User: The target is a BON domain-containing protein from Chloroflexota: MMARGAGPAVEAGIERYEIRIKGLLDERWAGHFEGLDIVHERAGTTRLAGPLADQAALYGVLNRLRDLGITLVSVRTIPADGGQS

My starting antibody Fv is: VH: DVQLQESGPSLVKPSQTLSLTCSVTGDSNSKDPFSWIRKFPGNRLEYMGYVLYTGKTYYNPSLKSRISITRDTSKNQYYLDLNSVTTEDTATYYCANDLDGYWGQGTLVTVSA VL: DIVLTQSPATLSVTPGNSVSLSCRASQSVGGMLHWYQQKSHESPRLLIKAAKERMSGIPSRFSGSGSGTDFTLSINSVETEDFGMYFCQQDFQSPSTFGGGTKLEIK

Predicted structure:
């Protein structure tokens, strides 16, 4: 019997991301990064963090960073805040 | 499109407060910051500061505590107050949504006794 | 503050010739360097955003290049309407700063 097992669904839903960049990006750019929080770090990096609606939103942020010539350090998902799981 | 218009006095006496209004029309529902920039005689431009859509402000340290930038979102207006002016504050003042290239036409303010 | 140094201060050119304007930053601004034109009695006009992005309505003879600390605005085949002041601006780090400008004038 060939199973009609569901193929993996395309990921959907909101995930939280942490994107770290080199340099101290000015907060005036906040409206260009999907509402992510912009936090300067002591090492001279900037952390962009928060929820994004989907993968298209994530790549939109990454493309904006590339277009602005900003050096990406890392991208990772972060756990939802307590009480959600 | 966004259109910006500065208004206020063209002449201010030393030691007084310079107060300007920026009126914004058009599709201005942007999360971009709103900025004040001035151009001195001799073509030197100085970025004065901005206000974020959250209401948070940033001021150029060169202006120290003399500057205040505020807004009234119901009127779609932005305000500049510059305290204790001197003749060195004579300049053309611009409001701008400069990340997107929108600038007002500018208003010349002369500080003179 | 990040200092932007523009050179030359004045550039005289015969229409039809090409020119390059330099802007150097005292520290890296990535690609967050913008070019403006300002003619007498006008507000600044954004030509190039983020070093390389030509704004809508700007003629293709204008182009930008560079990253980090060294940036160039190129104008191929200068036309008479191109004469005026040119400023660079960085807005990577507060306070945003401007270069001292290059005056482009007819030779």
């Amino acid at each position: 019997m060939m199973a009609r097992g569901a193929g993996p669904a395309v990921e959907a839903g909101i995930e939280r991301y942490e994107i770290r960049i080199k340099g101290l990006l000015d907060e005036r750019w906040a409206g260009h990064f999907e509402g992510l929080d912009i936090v300067h770090e002591r090492a001279g990096t900037t952390r962009l963090a928060g929820p994004l609606a989907d993968q298209a939103a994530l790549y939109g942020v990454l493309n904006r960073l590339r277009d602005l010539g900003i050096t990406l350090v890392s991208v990772r998902t972060i756990p939802a805040d307590g009480g959600q799981s | 499109d966004v259109q910006l218009q500065e208004s206020g006095p063209s002449l201010v006496k030393p030691s007084q407060t310079l107060s300007l209004t920026c009126s914004v029309t058009g599709d201005s529902n942007s999360k971009d910051p709103f900025s004040w920039i001035r151009k001195f005689p001799g073509n030197r431009l100085e970025y004065m500061g901005y206000v974020l859509y959250t209401g948070k402000t940033y001021y150029n340290p060169s202006l120290k505590s003399r500057i205040s930038i505020t807004r009234d979102t119901s009127k779609n207006q932005y305000y500049l107050d510059l305290n204790s002016v001197t003749t060195e504050d004579t300049a053309t003042y611009y409001c701008a949504n400069d990340l997107d290239g929108y600038w007002g036409q500018g208003t010349l303010v002369t500080v003179s006794a | 503050d990040i200092v932007l140094t523009q050179s030359p201060a004045t550039l005289s050119v015969t229409p039809g010739n090409s020119v390059s304007l330099s802007c150097r930053a005292s520290q890296s601004v990535g690609g967050m360097l913008h070019w403006y034109q300002q003619k007498s009695h006008e507000s600044p006009r954004l030509l190039i955003k983020a070093a390389k992005e030509r704004m809508s309505g700007i003629p293709s003879r204008f182009s930008g290049s560079g990253s980090g600390t060294d940036f160039t605005l190129s104008i191929n085949s200068v036309e008479t309407e191109d004469f005026g002041m040119y400023f660079c601006q960085q807005d990577f780090q507060s306070p945003s700063t401007f270069g001292g400008g290059t005056k482009l004038e007819i030779k």

Where does it sit?

Advisor: Every structure and outcome here is predicted, not measured. Numbering is sequential along each chain, and residues without a chain label are the target's.

The site spans K22 to H32, a loop running into a helix, plus D67 to I70. The heavy chain surrounds E27 and R28, while the light chain covers L25, W29, L68 and I70. Both reach D26.

User: Describe the change in predicted affinity from heavy-chain Y50I/D100S with light-chain M32H/D91S.

Advisor: It falls sharply, and no reliable pose emerges. Heavy-chain Y50 ordinarily hydrogen-bonds to D26, light-chain M32 covers the hydrophobic patch, and light-chain D91 touches W29. Disturbing them together may be too much, but no single change can be blamed.

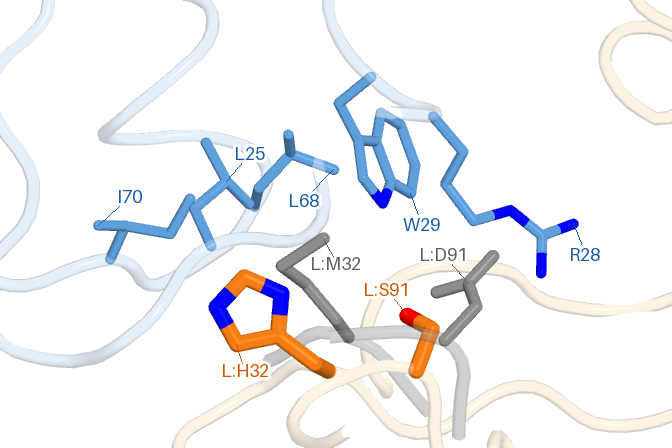
Light-chain M32H/D91S overlaid on the earlier pose near W29 and L68, with old side chains gray, new ones orange and target residues blue. Here and below, any dashes link polar atoms that lie close in one sampled model; the discussion ignores those that don't recur across predictions.

User: Does heavy-chain L52V/Y53F/D100E with light-chain S94Y bind better?

Advisor: No, predicted binding is worse. The shorter heavy-chain V52 loses E27, and light-chain Y94 gives up serine's hydrogen bond to D26. These losses may outweigh a new hydrogen bond from heavy-chain E100 to H32.

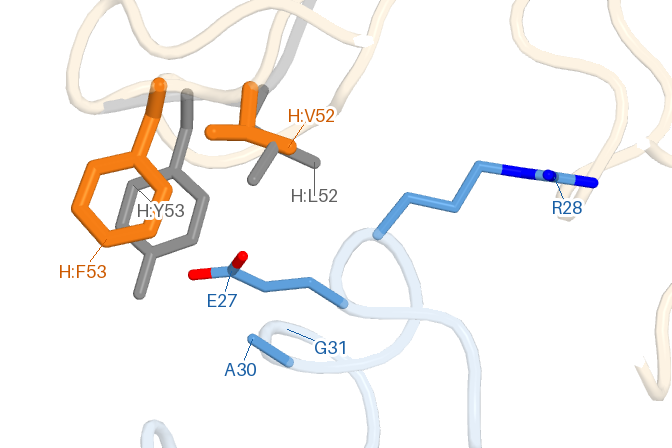
Heavy-chain L52V/Y53F near E27, R28, A30 and G31.

User: How would you describe the impact of heavy-chain L52I?

Advisor: Negligible, by prediction. In CDR-H2, isoleucine only grazes E27 and R28, where leucine packs, but heavy-chain Y50 gains a hydrogen bond to R28's backbone, perhaps compensating.

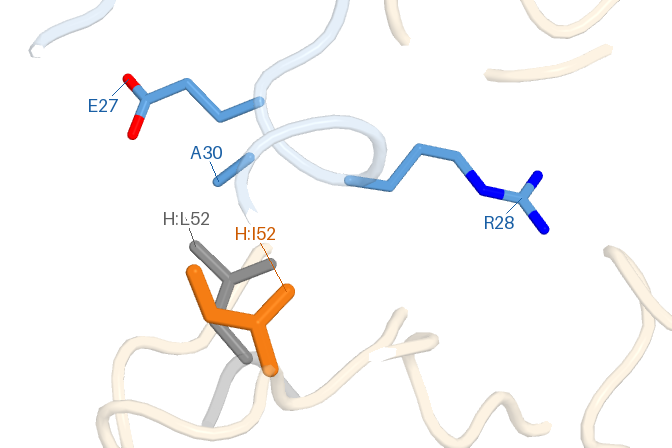
Heavy-chain L52I beside E27, R28 and A30.

User: Would heavy-chain Y50R/L52F hurt the grip?

Advisor: Yes, predicted binding weakens greatly, with no dependable pose. Both original residues rest against R28. Arginine could repel it and phenylalanine could crowd it, though this mutant cannot separate the two.

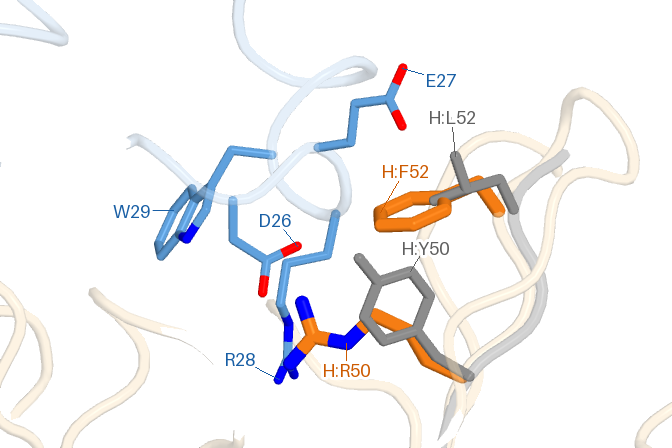
Heavy-chain Y50R/L52F overlaid on the earlier pose near D26, E27 and R28.

User: Assess whether heavy-chain L99V with light-chain A50F damages binding.

Advisor: It doesn't; modelled binding is stable. Valine keeps leucine's contacts with R28 and W29. The phenylalanine reaches W29 and L68, but light-chain M32 loses both, suggesting an even trade. The starting design stays.

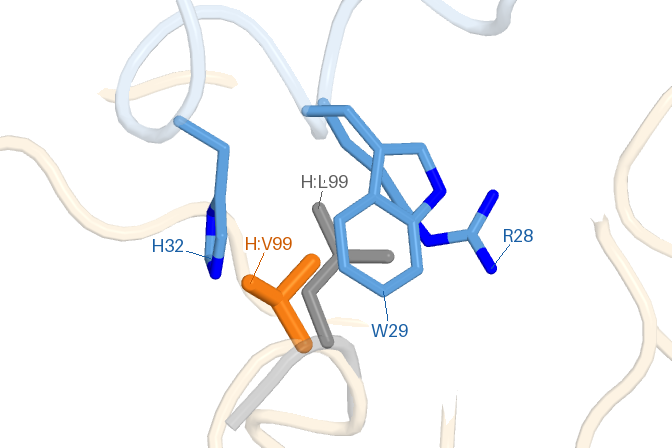
Heavy-chain L99V near R28, W29 and H32, with the old binder overlaid on the new pose.

User: Before I put light-chain D91L on the order sheet, does it hurt binding?

Advisor: No, it is predicted to help greatly, and this mutant becomes the best design so far. This CDR-L3 position keeps its packing and backbone hydrogen bond with W29, while heavy-chain S35 gains a hydrogen bond to R28. Leucine probably suits the tryptophan ring better than a charge that must shed water.

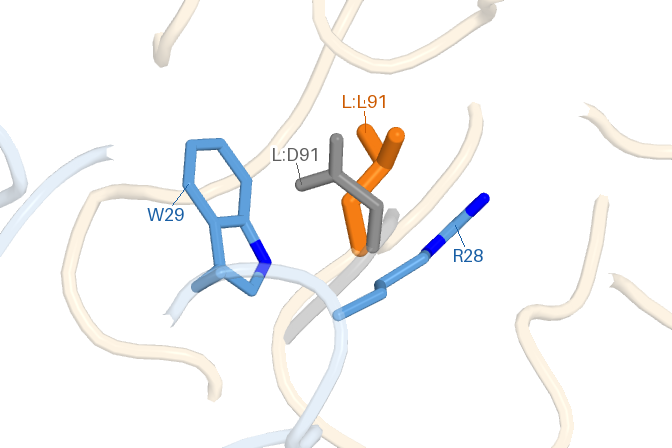
Light-chain D91L beside R28 and W29.

User: What does light-chain M32I/S94L do to predicted affinity?

Advisor: It rises, and both changes carry forward. Isoleucine releases L25 but keeps W29, L68 and I70. Leucine packs against D26 instead of hydrogen-bonding, and heavy-chain Y50 switches from D26 to E27. The contacts don't reveal which change helps.

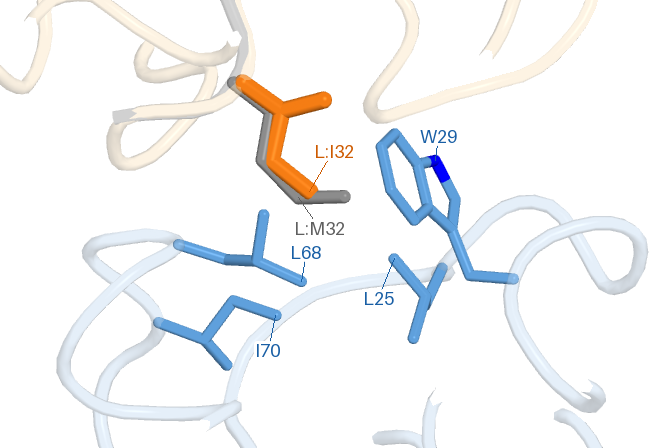
Light-chain M32I among L25, W29, L68 and I70.

User: Is binding better with light-chain G30R?

Advisor: No, it is modelled as worse. Like the CDR-L1 glycine it replaces, arginine only brushes the target, now including the like-charged K22. Despite gains elsewhere, heavy-chain S35 and Y47 lose their hydrogen bonds to R28, a possible cause.

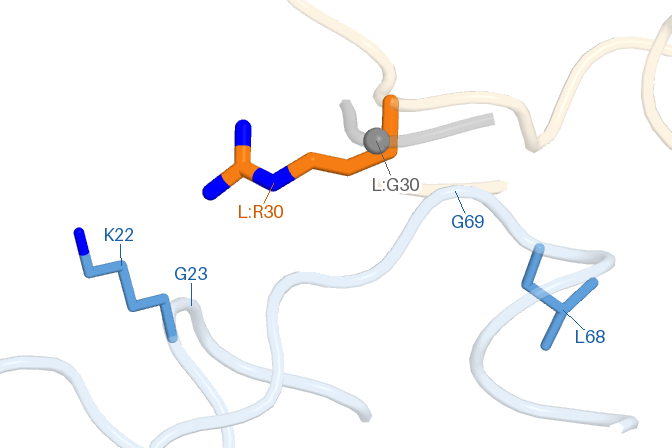
Light-chain G30R near K22, G23, L68 and G69.

User: What is the impact of heavy-chain K56R/L99N with light-chain I32V/L94F?

Advisor: Positive, by prediction, making this the best design so far. Heavy-chain R56 keeps the salt bridge to E27, light-chain V32 keeps the hydrophobic patch, and light-chain F94 still covers D26. Heavy-chain N99 adds hydrogen bonds to R28, including its backbone, where leucine only packs. That is a plausible contributor, but the changes share the credit.

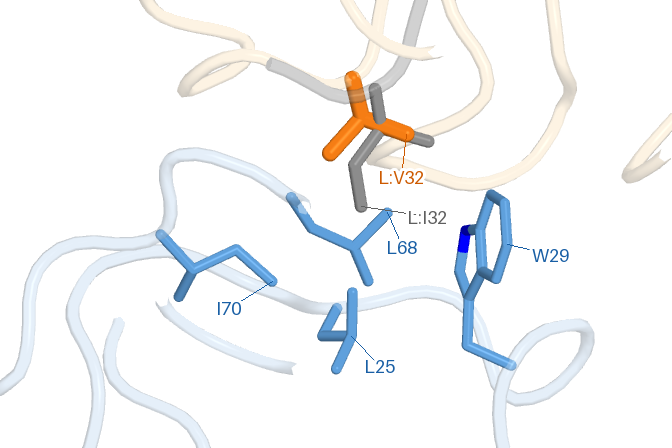
Light-chain I32V near L25, W29, L68 and I70.

User: Would heavy-chain Y58W weaken the grip?

Advisor: No, predicted binding holds steady. Both CDR-H2 aromatics pack against E27 and hydrogen-bond to it, so the larger ring seems to add nothing.

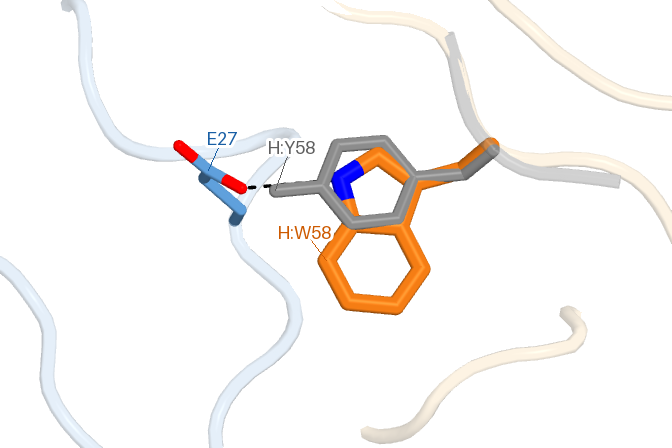
Heavy-chain Y58W beside E27.

User: Assess whether light-chain F94Y damages binding.

Advisor: It doesn't; computed binding is stable. Either ring lies against D26, and the added hydroxyl finds no target partner.

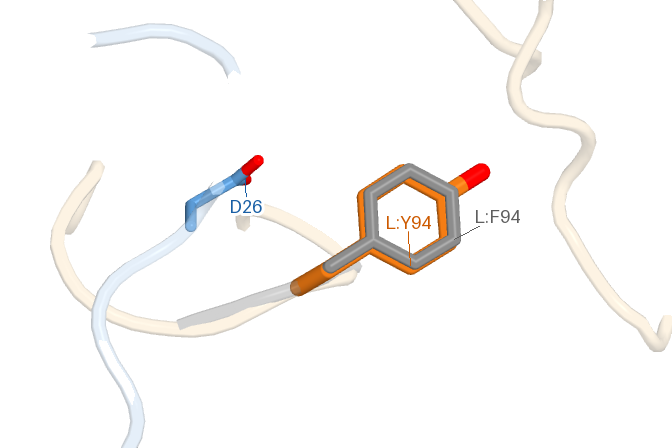
Light-chain F94Y beside D26.

User: Before I order light-chain L91D, does it hurt?

Advisor: Yes, predicted binding suffers badly. Aspartate keeps the W29 contacts and even forms a salt bridge with R28, while heavy-chain N99 loses its bond to R28's backbone. The ion pair apparently cannot repay the cost of burying a charge here, consistent with the gain from the opposite change.

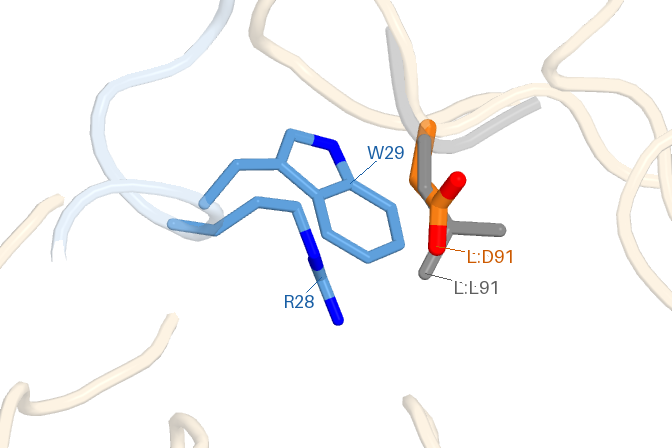
Light-chain L91D beside R28 and W29.

User: Describe how predicted affinity responds to light-chain G30N.

Advisor: It holds steady. Where glycine barely reaches the target, asparagine packs on I70 and hydrogen-bonds to T71 and K22's backbone. These peripheral bonds may merely replace bonds to water.

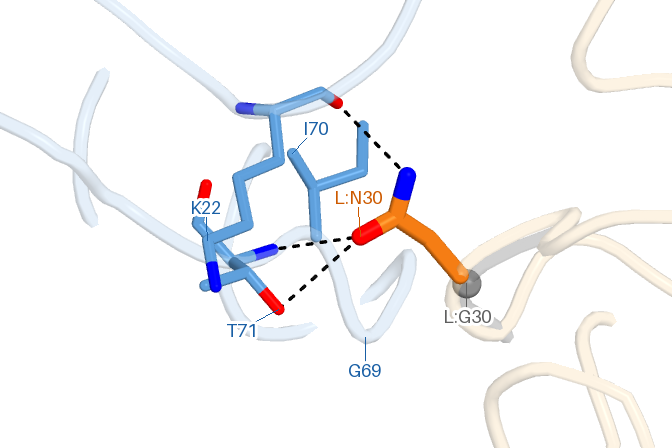
Light-chain G30N near K22, G69, I70 and T71.

User: Does heavy-chain D32Q bind better?

Advisor: No, the prediction is about the same. This CDR-H1 position loses its hydrogen bond to the target's H32, so that bond seems dispensable.

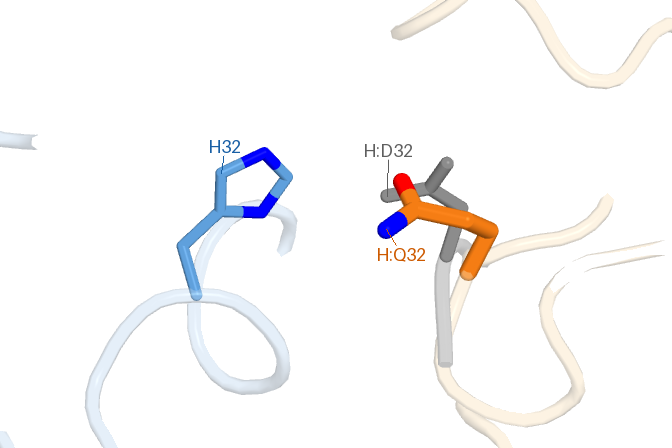
Heavy-chain D32Q beside the target's H32.

User: How would you describe the impact of heavy-chain L52S with light-chain G30R/V32I/L91M?

Advisor: Strongly negative in the model. Heavy-chain S52 abandons E27 and R28. Light-chain I32 and M91 keep their predecessors' contacts, and light-chain R30 bonds to K22's backbone, but light-chain G31 loses its bond to G69. The serine is suspect, as is the arginine, which scores poorly alone, though neither is isolated here.

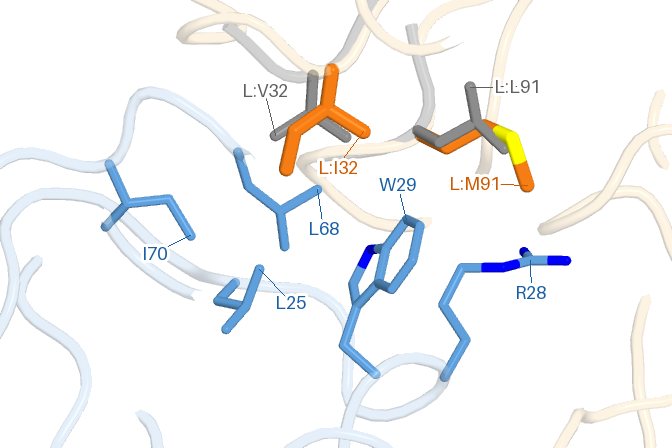
Light-chain V32I/L91M near R28, W29, L68 and I70.

User: Would light-chain F94R loosen the grip?

Advisor: No, it is expected to hold steady. Arginine still packs against D26 and adds a salt bridge to E27, but heavy-chain Y58 loses its hold on E27, so the effects may cancel.

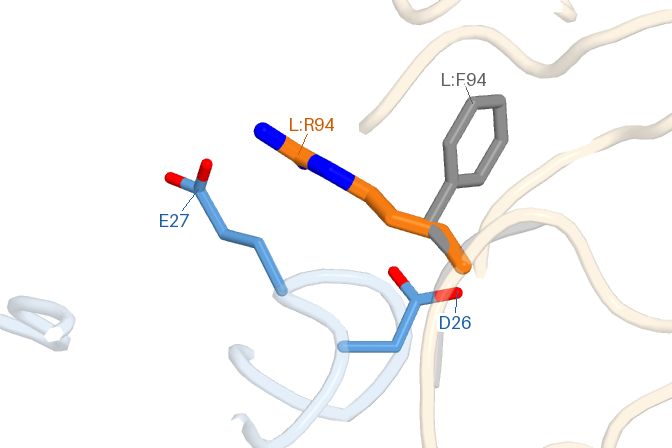
Light-chain F94R near D26 and E27.

User: Assess whether heavy-chain D32L/S35V/N99Q with light-chain G31H damages binding.

Advisor: It does; modelled binding suffers. Heavy-chain Q99 loses asparagine's hydrogen bonds to R28, and heavy-chain L32 leaves the target. The histidine adds contacts from D67 to G69, but light-chain V32 slips off I70. The weakened hold on R28 is one possible explanation.

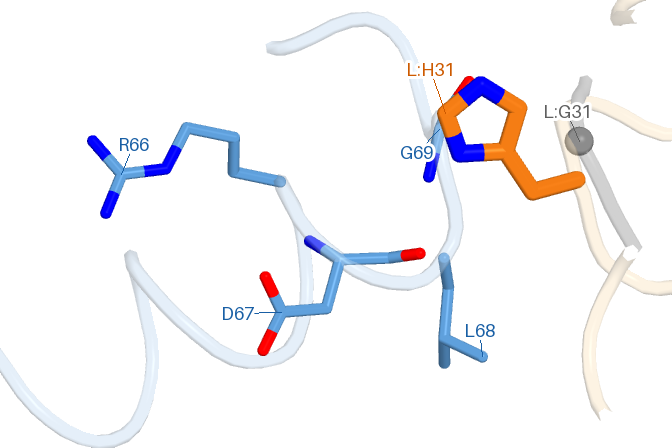
Light-chain G31H near D67, L68 and G69.

User: Before heavy-chain P33K with light-chain G31N/F92Y/S96A goes on the order sheet, does it hurt?

Advisor: Yes, predicted binding suffers severely, and no trustworthy pose remains. Lysine puts a positive charge where proline packs against R28. Light-chain G31 and F92 normally make backbone hydrogen bonds to the target, which the changes might disturb. The culprit is unresolved.

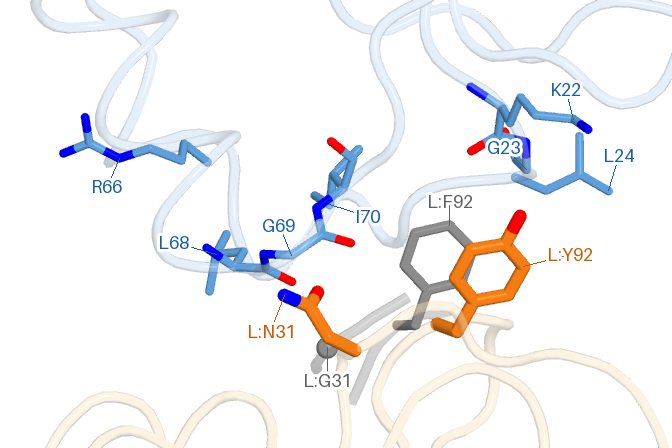
Light-chain F92Y/G31N overlaid on the earlier pose near G23, L68, G69 and I70.

User: Which design is best overall?

Advisor: The one carrying heavy-chain K56R/L99N and light-chain M32V/D91L/S94F. It has a confidently modelled interface and far better predicted binding than the start.

Its sequence is: VH: DVQLQESGPSLVKPSQTLSLTCSVTGDSNSKDPFSWIRKFPGNRLEYMGYVLYTGRTYYNPSLKSRISITRDTSKNQYYLDLNSVTTEDTATYYCANDNDGYWGQGTLVTVSA VL: DIVLTQSPATLSVTPGNSVSLSCRASQSVGGVLHWYQQKSHESPRLLIKAAKERMSGIPSRFSGSGSGTDFTLSINSVETEDFGMYFCQQLFQFPSTFGGGTKLEIK

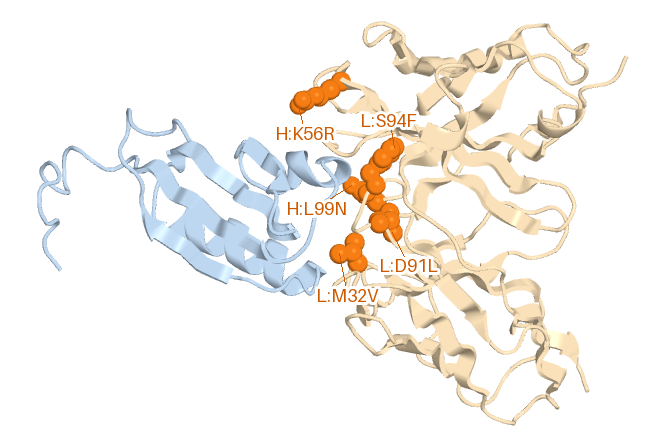
The final complex, with the target pale blue, the binder pale orange and side chains that differ from the start as orange spheres.

User: What does this target want from a binder?

Advisor: The predictions favor a hydrophobic leucine at light-chain 91, against R28 and W29; this is the clearest lesson. R28 is enclosed by heavy-chain P33, Y47, Y50 and L52, with a salt bridge from heavy-chain D98 and hydrogen bonds from heavy-chain N99. E27 pairs with a basic residue at heavy-chain 56 and a hydrogen-bonding aromatic at heavy-chain 58.

The W29, L68 and I70 patch suits an aliphatic side chain at light-chain 32, with light-chain G31 and F92 supplying backbone hydrogen bonds nearby. Light-chain 94 accepts phenylalanine, tyrosine or arginine against D26.

The predictions argue against aspartate at light-chain 91 and arginine at light-chain 30. Less certainly, since those changes come in groups, they discourage replacing heavy-chain P33 or Y50, or shrinking heavy-chain L52. An extra hydrogen bond or salt bridge does not by itself promise better predicted binding.